# A nanobody against a DUF6514 family protein from Dysosmobacter

The surface covered by the nanobody (VHH) comprised strands near the N-terminus of the target, a Dysosmobacter DUF6514 family protein, and one face of a neighbouring helix. All structures were computed, and every verdict on binding is a prediction from the modelled interface rather than a measurement.

Target sequence, possibly a single domain: MEKSLAGIAWCKGNPVHYYLLTEELENELKLYGVSVSYLGETAQTRGLTLSYQGAMRLLDLLRRGTVTPVTACDVVMDWLLDQD

Starting nanobody: QVQLQESGGGLVQAGGSLRLSCATSTHFSDIDFMAWFRQAPGKEREFVAVLQLSKGRIDYANSVKNRFTISRDNAKNTVYLQMNSLKPEDTAVYYCAADTRKSGVFFIPLVDNWGQGTQVTVSS

Numbering is sequential along each chain, without an antibody scheme. Every swap was made in the binder, starting from the running best. Initially, CDR3 paired its backbone with target A6 and I8 and reached the helix, CDR1 and CDR2 gathered around target W10, and framework F47 lay against target L5 and I8.

## CDR3 between strand and helix

Trial 1, P109V, replaced a CDR3 proline resting on target A6 and M56. The design ranked lower and could not be placed confidently on the target. Proline's rigid ring may have helped shape the loop.

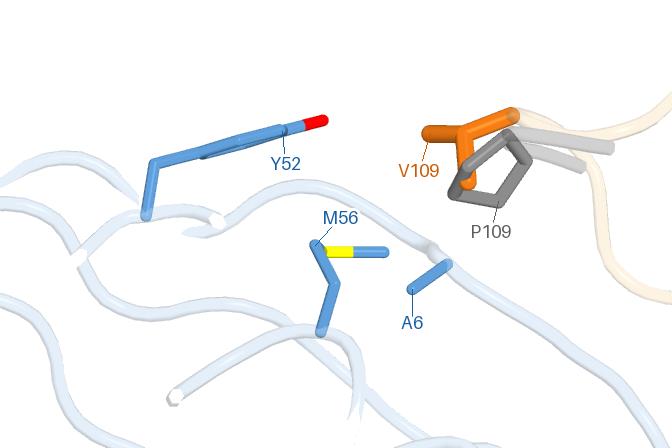
P109V beside target A6, Y52 and M56, with the old side chain gray, the new one orange and target residues blue. These views use one predicted model apiece and draw its polar contacts as dashes; the discussion ignores those that don't recur across predictions.

Trial 2 was F33L+F107Y. In CDR1, F33 had touched target W10, while F107 in CDR3 had covered target A6, M56, L59, D60 and R63. Predicted binding was greatly reduced. No reliable pose emerged, leaving the two swaps' effects unresolved.

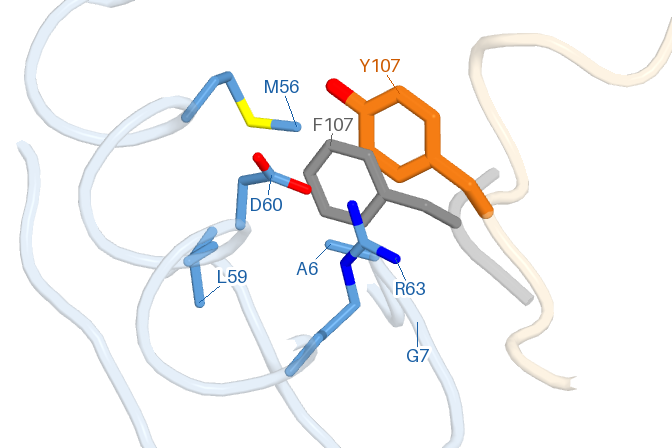
F107Y with target A6, G7, M56, L59, D60 and R63.

In trial 3, R57N+V105T changed a CDR2 arginine lying on target W10 and a CDR3 valine against target R63. The pair came out far ahead in the prediction and became the running best. N57 still touched W10, while T105 added packing on target A9 and a hydrogen bond to R63. Threonine offers a hydroxyl within valine's shape, plausibly suiting an arginine neighbour, although neither swap was tested alone.

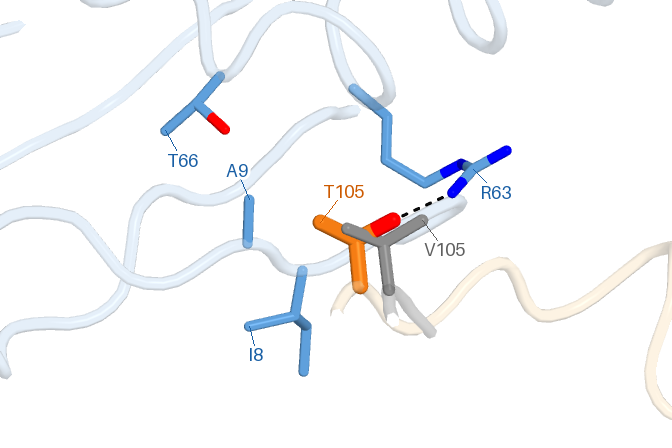
V105T with target I8, A9, R63 and T66.

## Around target W10, H17 and R63

Trial 4, F33Y, added a hydroxyl to the ring against target W10. Predicted binding was essentially unchanged, and the swap was not kept. Y33 hydrogen-bonded to W10, but binder V50 lost contact with it, perhaps offsetting the gain.

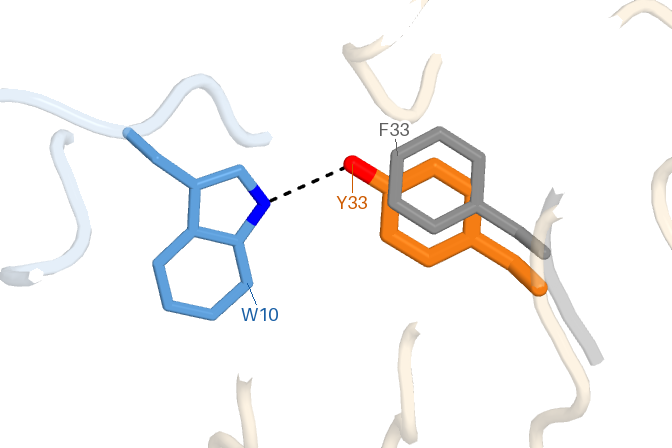
F33Y beside target W10.

Trial 5, S103N+T105V+F107N, altered CDR3 where S103 grazed target R63, T105 hydrogen-bonded to it and F107 spanned strand and helix. This was a poorer predicted binder. N103 had no stable contact, and V105 and N107 merely packed against R63. Losing the hydrogen bond may have contributed.

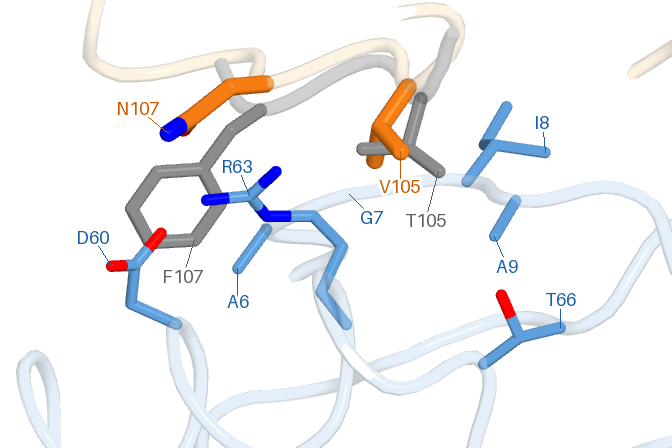
F107N and T105V with target A6, I8, A9, D60 and R63.

Trial 6, F33H, put histidine in place of the phenyl ring on target W10. It ranked higher and was carried forward. H33 hydrogen-bonded to W10, binder Q52 and D59 gained contact with that tryptophan, and binder N57 reached target G13. Since tyrosine had also made a hydrogen bond, the advantage probably involved the smaller ring letting CDR2 settle closer.

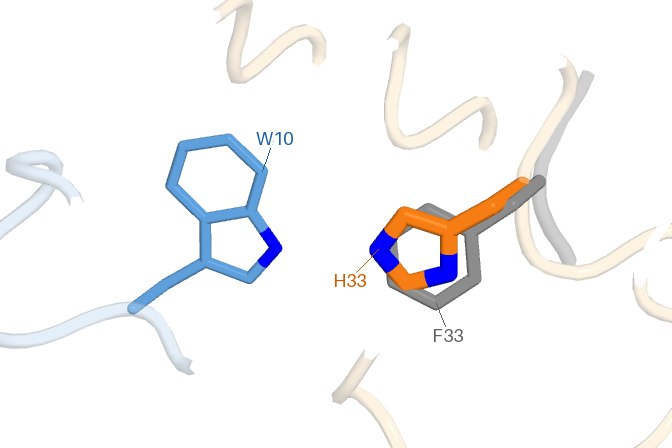
F33H beside target W10.

Trial 7, D59S, shortened a CDR2 aspartate that touched target W10, P15 and H17 and hydrogen-bonded to H17. The swap was predicted to weaken binding. Serine kept the hydrogen bond but no longer packed on H17, suggesting that aspartate's reach or charge mattered.

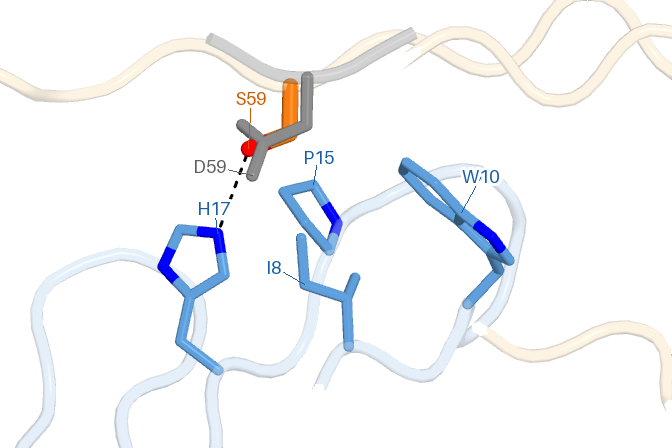
D59S with target I8, W10, P15 and H17.

In trial 8, D59A reduced the same partner of target H17 to a methyl group. The design ranked far lower. Alanine still touched W10 and P15, but the hydrogen bond disappeared, as did binder F106's packing on target I8. Comparison with serine suggested that a polar partner for H17 was valuable.

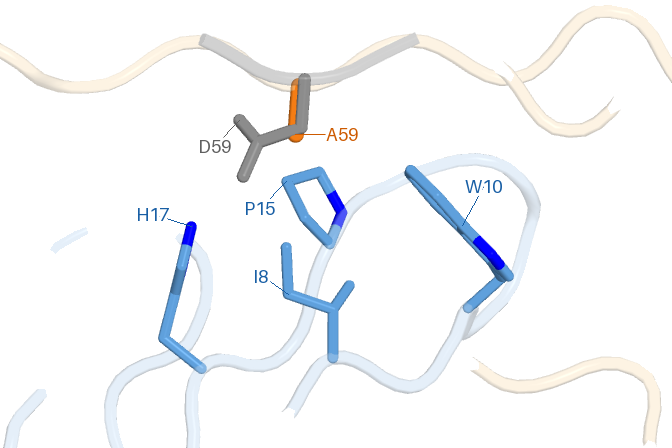
D59A with target I8, W10, P15 and H17.

Trial 9 combined D32G+I58T+T105F. D32 in CDR1 had no lasting contact, I58 in CDR2 brushed target W10, and T105 engaged target A9 and R63. The combination fell far behind in the prediction. G32 stayed unengaged, T58 made a backbone hydrogen bond to W10, and F105 spread across target G7, I8, A9, Y18 and R63. Hydrogen bonds from binder positions 33 and 105 vanished, possibly outweighing the broader packing.

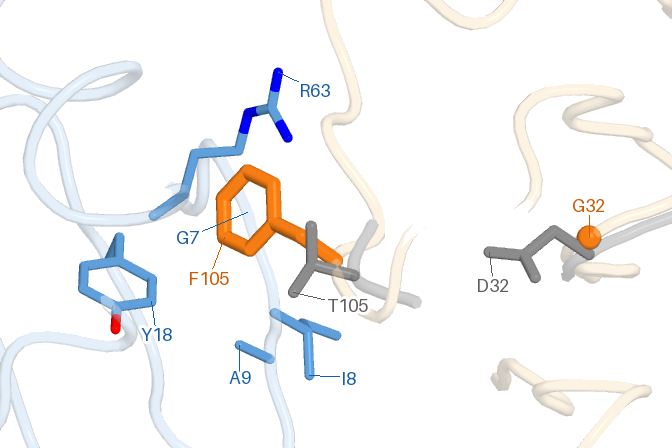
T105F and D32G with target G7, I8, A9, Y18 and R63.

## CDR3 along the strand edge

Trial 10 was S103T+F106L+F107N. S103 skimmed target R63, F106 packed and paired its backbone with target I8, and F107 covered A6 and the helix face. Predicted binding improved, making this the running best. T103 and L106 preserved their predecessors' contacts, whereas N107 touched only R63. Binder P109 gained contact with A6, and binder R101 no longer sat near the like-charged R63. Both shifts also occurred in trial 5, so retaining T105 or introducing L106 or T103 may have made the difference.

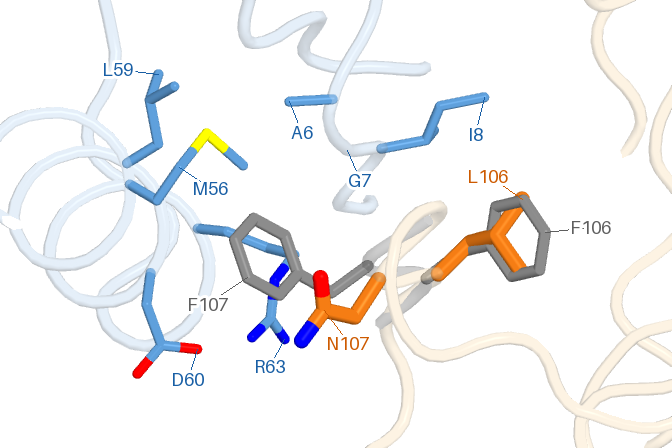
F107N and F106L with target A6, I8, M56, D60 and R63.

Trial 11, N57L+I108M, replaced the asparagine against target W10 and G13 and a CDR3 isoleucine that packed on target L5 and A6 and paired with A6's backbone. The design ranked lower. Both positions kept their contacts and M108 also reached target I8, but binder P109 lost A6. The longer methionine may have nudged the loop.

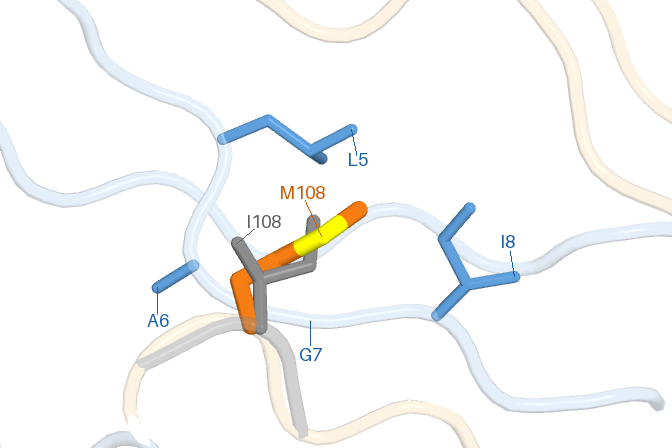
I108M with target L5, A6, G7 and I8.

Trial 12, I58V+I108M, paired that swap over target L5 and A6 with trimming a residue at the fringe of target W10. Predicted binding was reduced. V58 remained peripheral, M108 reached I8, and P109 again lost A6. The repetition cast suspicion on methionine without isolating it.

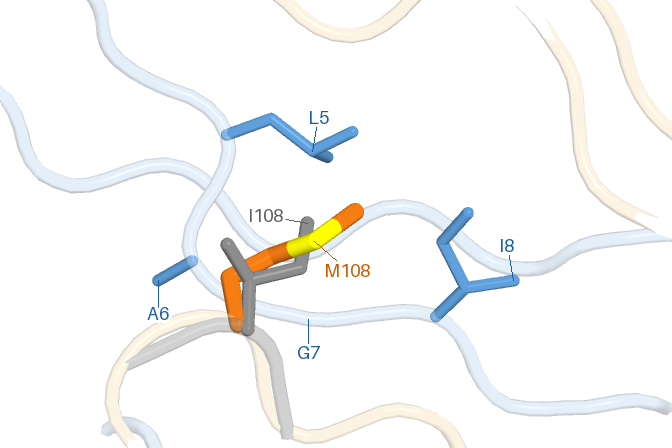
I108M beside target L5, A6, G7 and I8.

In trial 13, N107Y put an aromatic ring where asparagine touched target R63. It came out behind in the prediction. Tyrosine reached target M56 as well, but binder P109 lost its own contact there, suggesting competition for the same space.

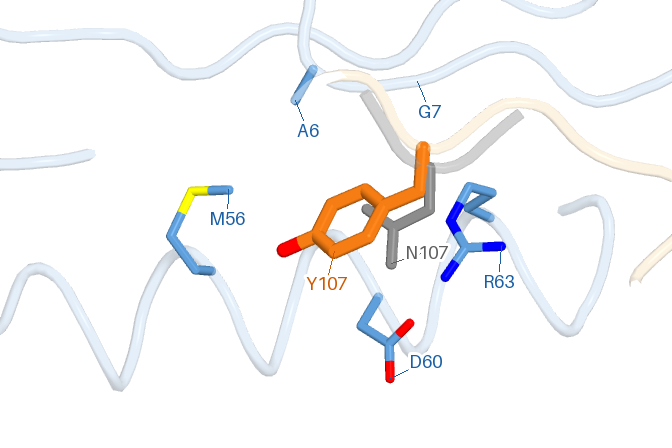
N107Y with target A6, G7, M56, D60 and R63.

Trial 14, T105V+I108T, removed the hydroxyl bonded to target R63 and placed one over target L5 and A6. The result was a much poorer predicted binder. V105 touched only A9, and T108 kept its hold on A6 but lost L5. Each site probably received the opposite of the polarity it favored.

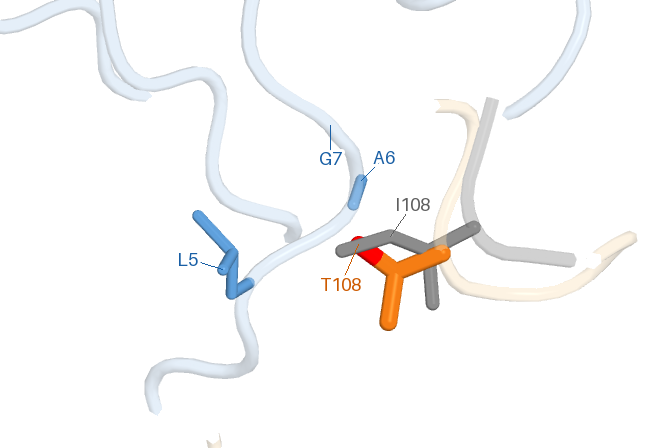
I108T with target L5, A6 and G7.

## The helix edge and the CDR2 face

Trial 15 was V50A+G104R+T105N. V50 in CDR2 rested on target W10, G104 in CDR3 scarcely reached it, and T105 engaged target A9 and R63. The design ranked far lower. In a shifted pose, A50 still touched W10, N105 disengaged and R104 met target R64, a potentially repulsive pairing. Binder D99 gained a salt bridge to R63, but losing the H33 hydrogen bond and the L106 backbone pairing probably cost more.

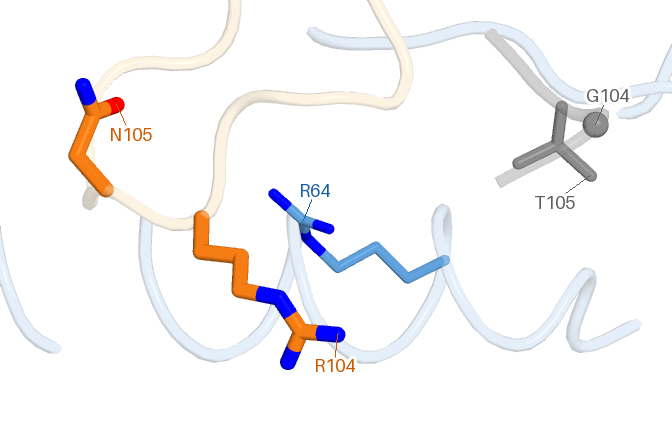
T105N and G104R with target R64, the old binder overlaid on the new pose.

Trial 16, T103D, introduced a negative charge where threonine just reached target R63. The prediction hardly moved, and T103 was retained. D103 formed a salt bridge with R63, whose benefit may have been cancelled by the cost of shedding water.

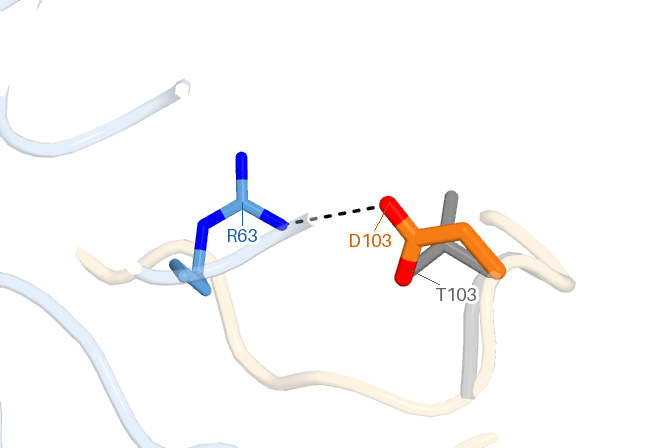
T103D beside target R63.

In trial 17, N57S+I108W shrank the residue against target W10 and G13 and enlarged the one against target L5 and A6. The pair was predicted to weaken binding greatly. S57 lost G13, and W108 lost L5 while keeping A6. The indole may have been too bulky to fit there.

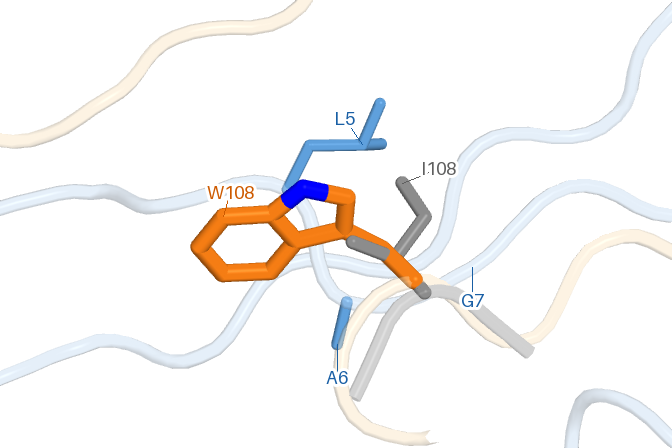
I108W with target L5, A6 and G7.

Trial 18, N57F+D59L+L106W, replaced the polar CDR2 residues facing target W10, G13, P15 and H17, along with the leucine on target I8. Predicted binding fell sharply. The binder adopted another pose, with F57 and L59 unengaged and W106 grazing target G47 and L48. Added bulk and lost polarity may together have disfavored the original site.

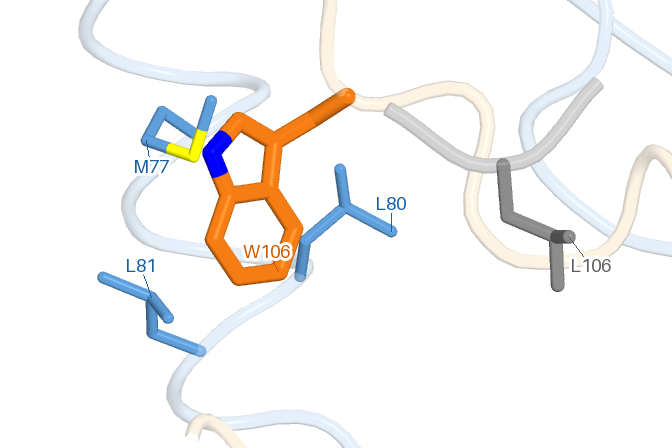
L106W with target M77, L80 and L81, the old binder overlaid on the new pose.

Trial 19, V50T, made the valine against target W10 more polar. Predicted binding stayed about level, and valine was kept. Threonine packed on W10 too, suggesting that a similar shape sufficed.

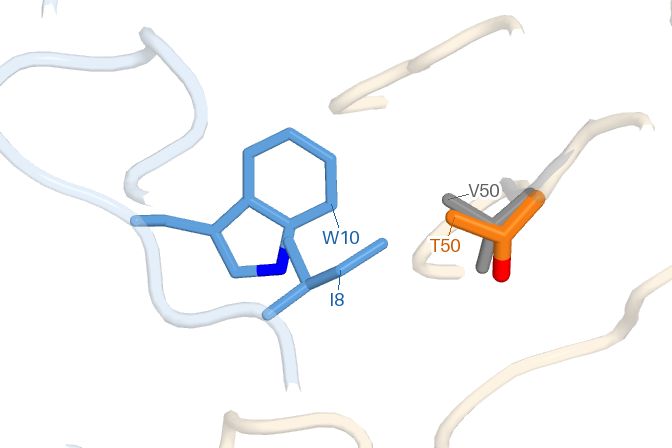
V50T with target I8 and W10.

## The interface as a whole

The best design was that of trial 10, carrying F33H+R57N+S103T+V105T+F106L+F107N. It ranked far higher than the start, and its interface was predicted with confidence.

Final nanobody: QVQLQESGGGLVQAGGSLRLSCATSTHFSDIDHMAWFRQAPGKEREFVAVLQLSKGNIDYANSVKNRFTISRDNAKNTVYLQMNSLKPEDTAVYYCAADTRKTGTLNIPLVDNWGQGTQVTVSS

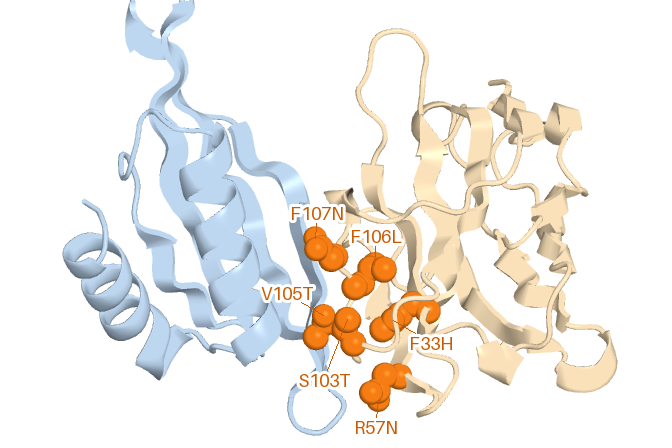
The final complex, with the target pale blue, the binder pale orange and side chains differing from the start as orange spheres.

The predictions favored a CDR3 whose backbone paired with target A6 and I8, with leucine at binder position 106, isoleucine at 108 and proline at 109, while framework F47 covered target L5 and I8. Around target W10, they favored a small, hydrogen-bonding ring at 33, valine or threonine at 50, and asparagine at 57. Target H17 was best served by aspartate at 59. Target R63 suited threonine at 105 and asparagine at 107, although support for these, as for positions 57, 106 and 108, came partly or wholly from combined swaps.

The changes to avoid, by these predictions, were shortening D59, replacing P109 with valine, and crowding it with tyrosine at 107. Combinations replacing T105 or I108 always ranked lower, and neither broader packing nor an added salt bridge guaranteed better predicted binding.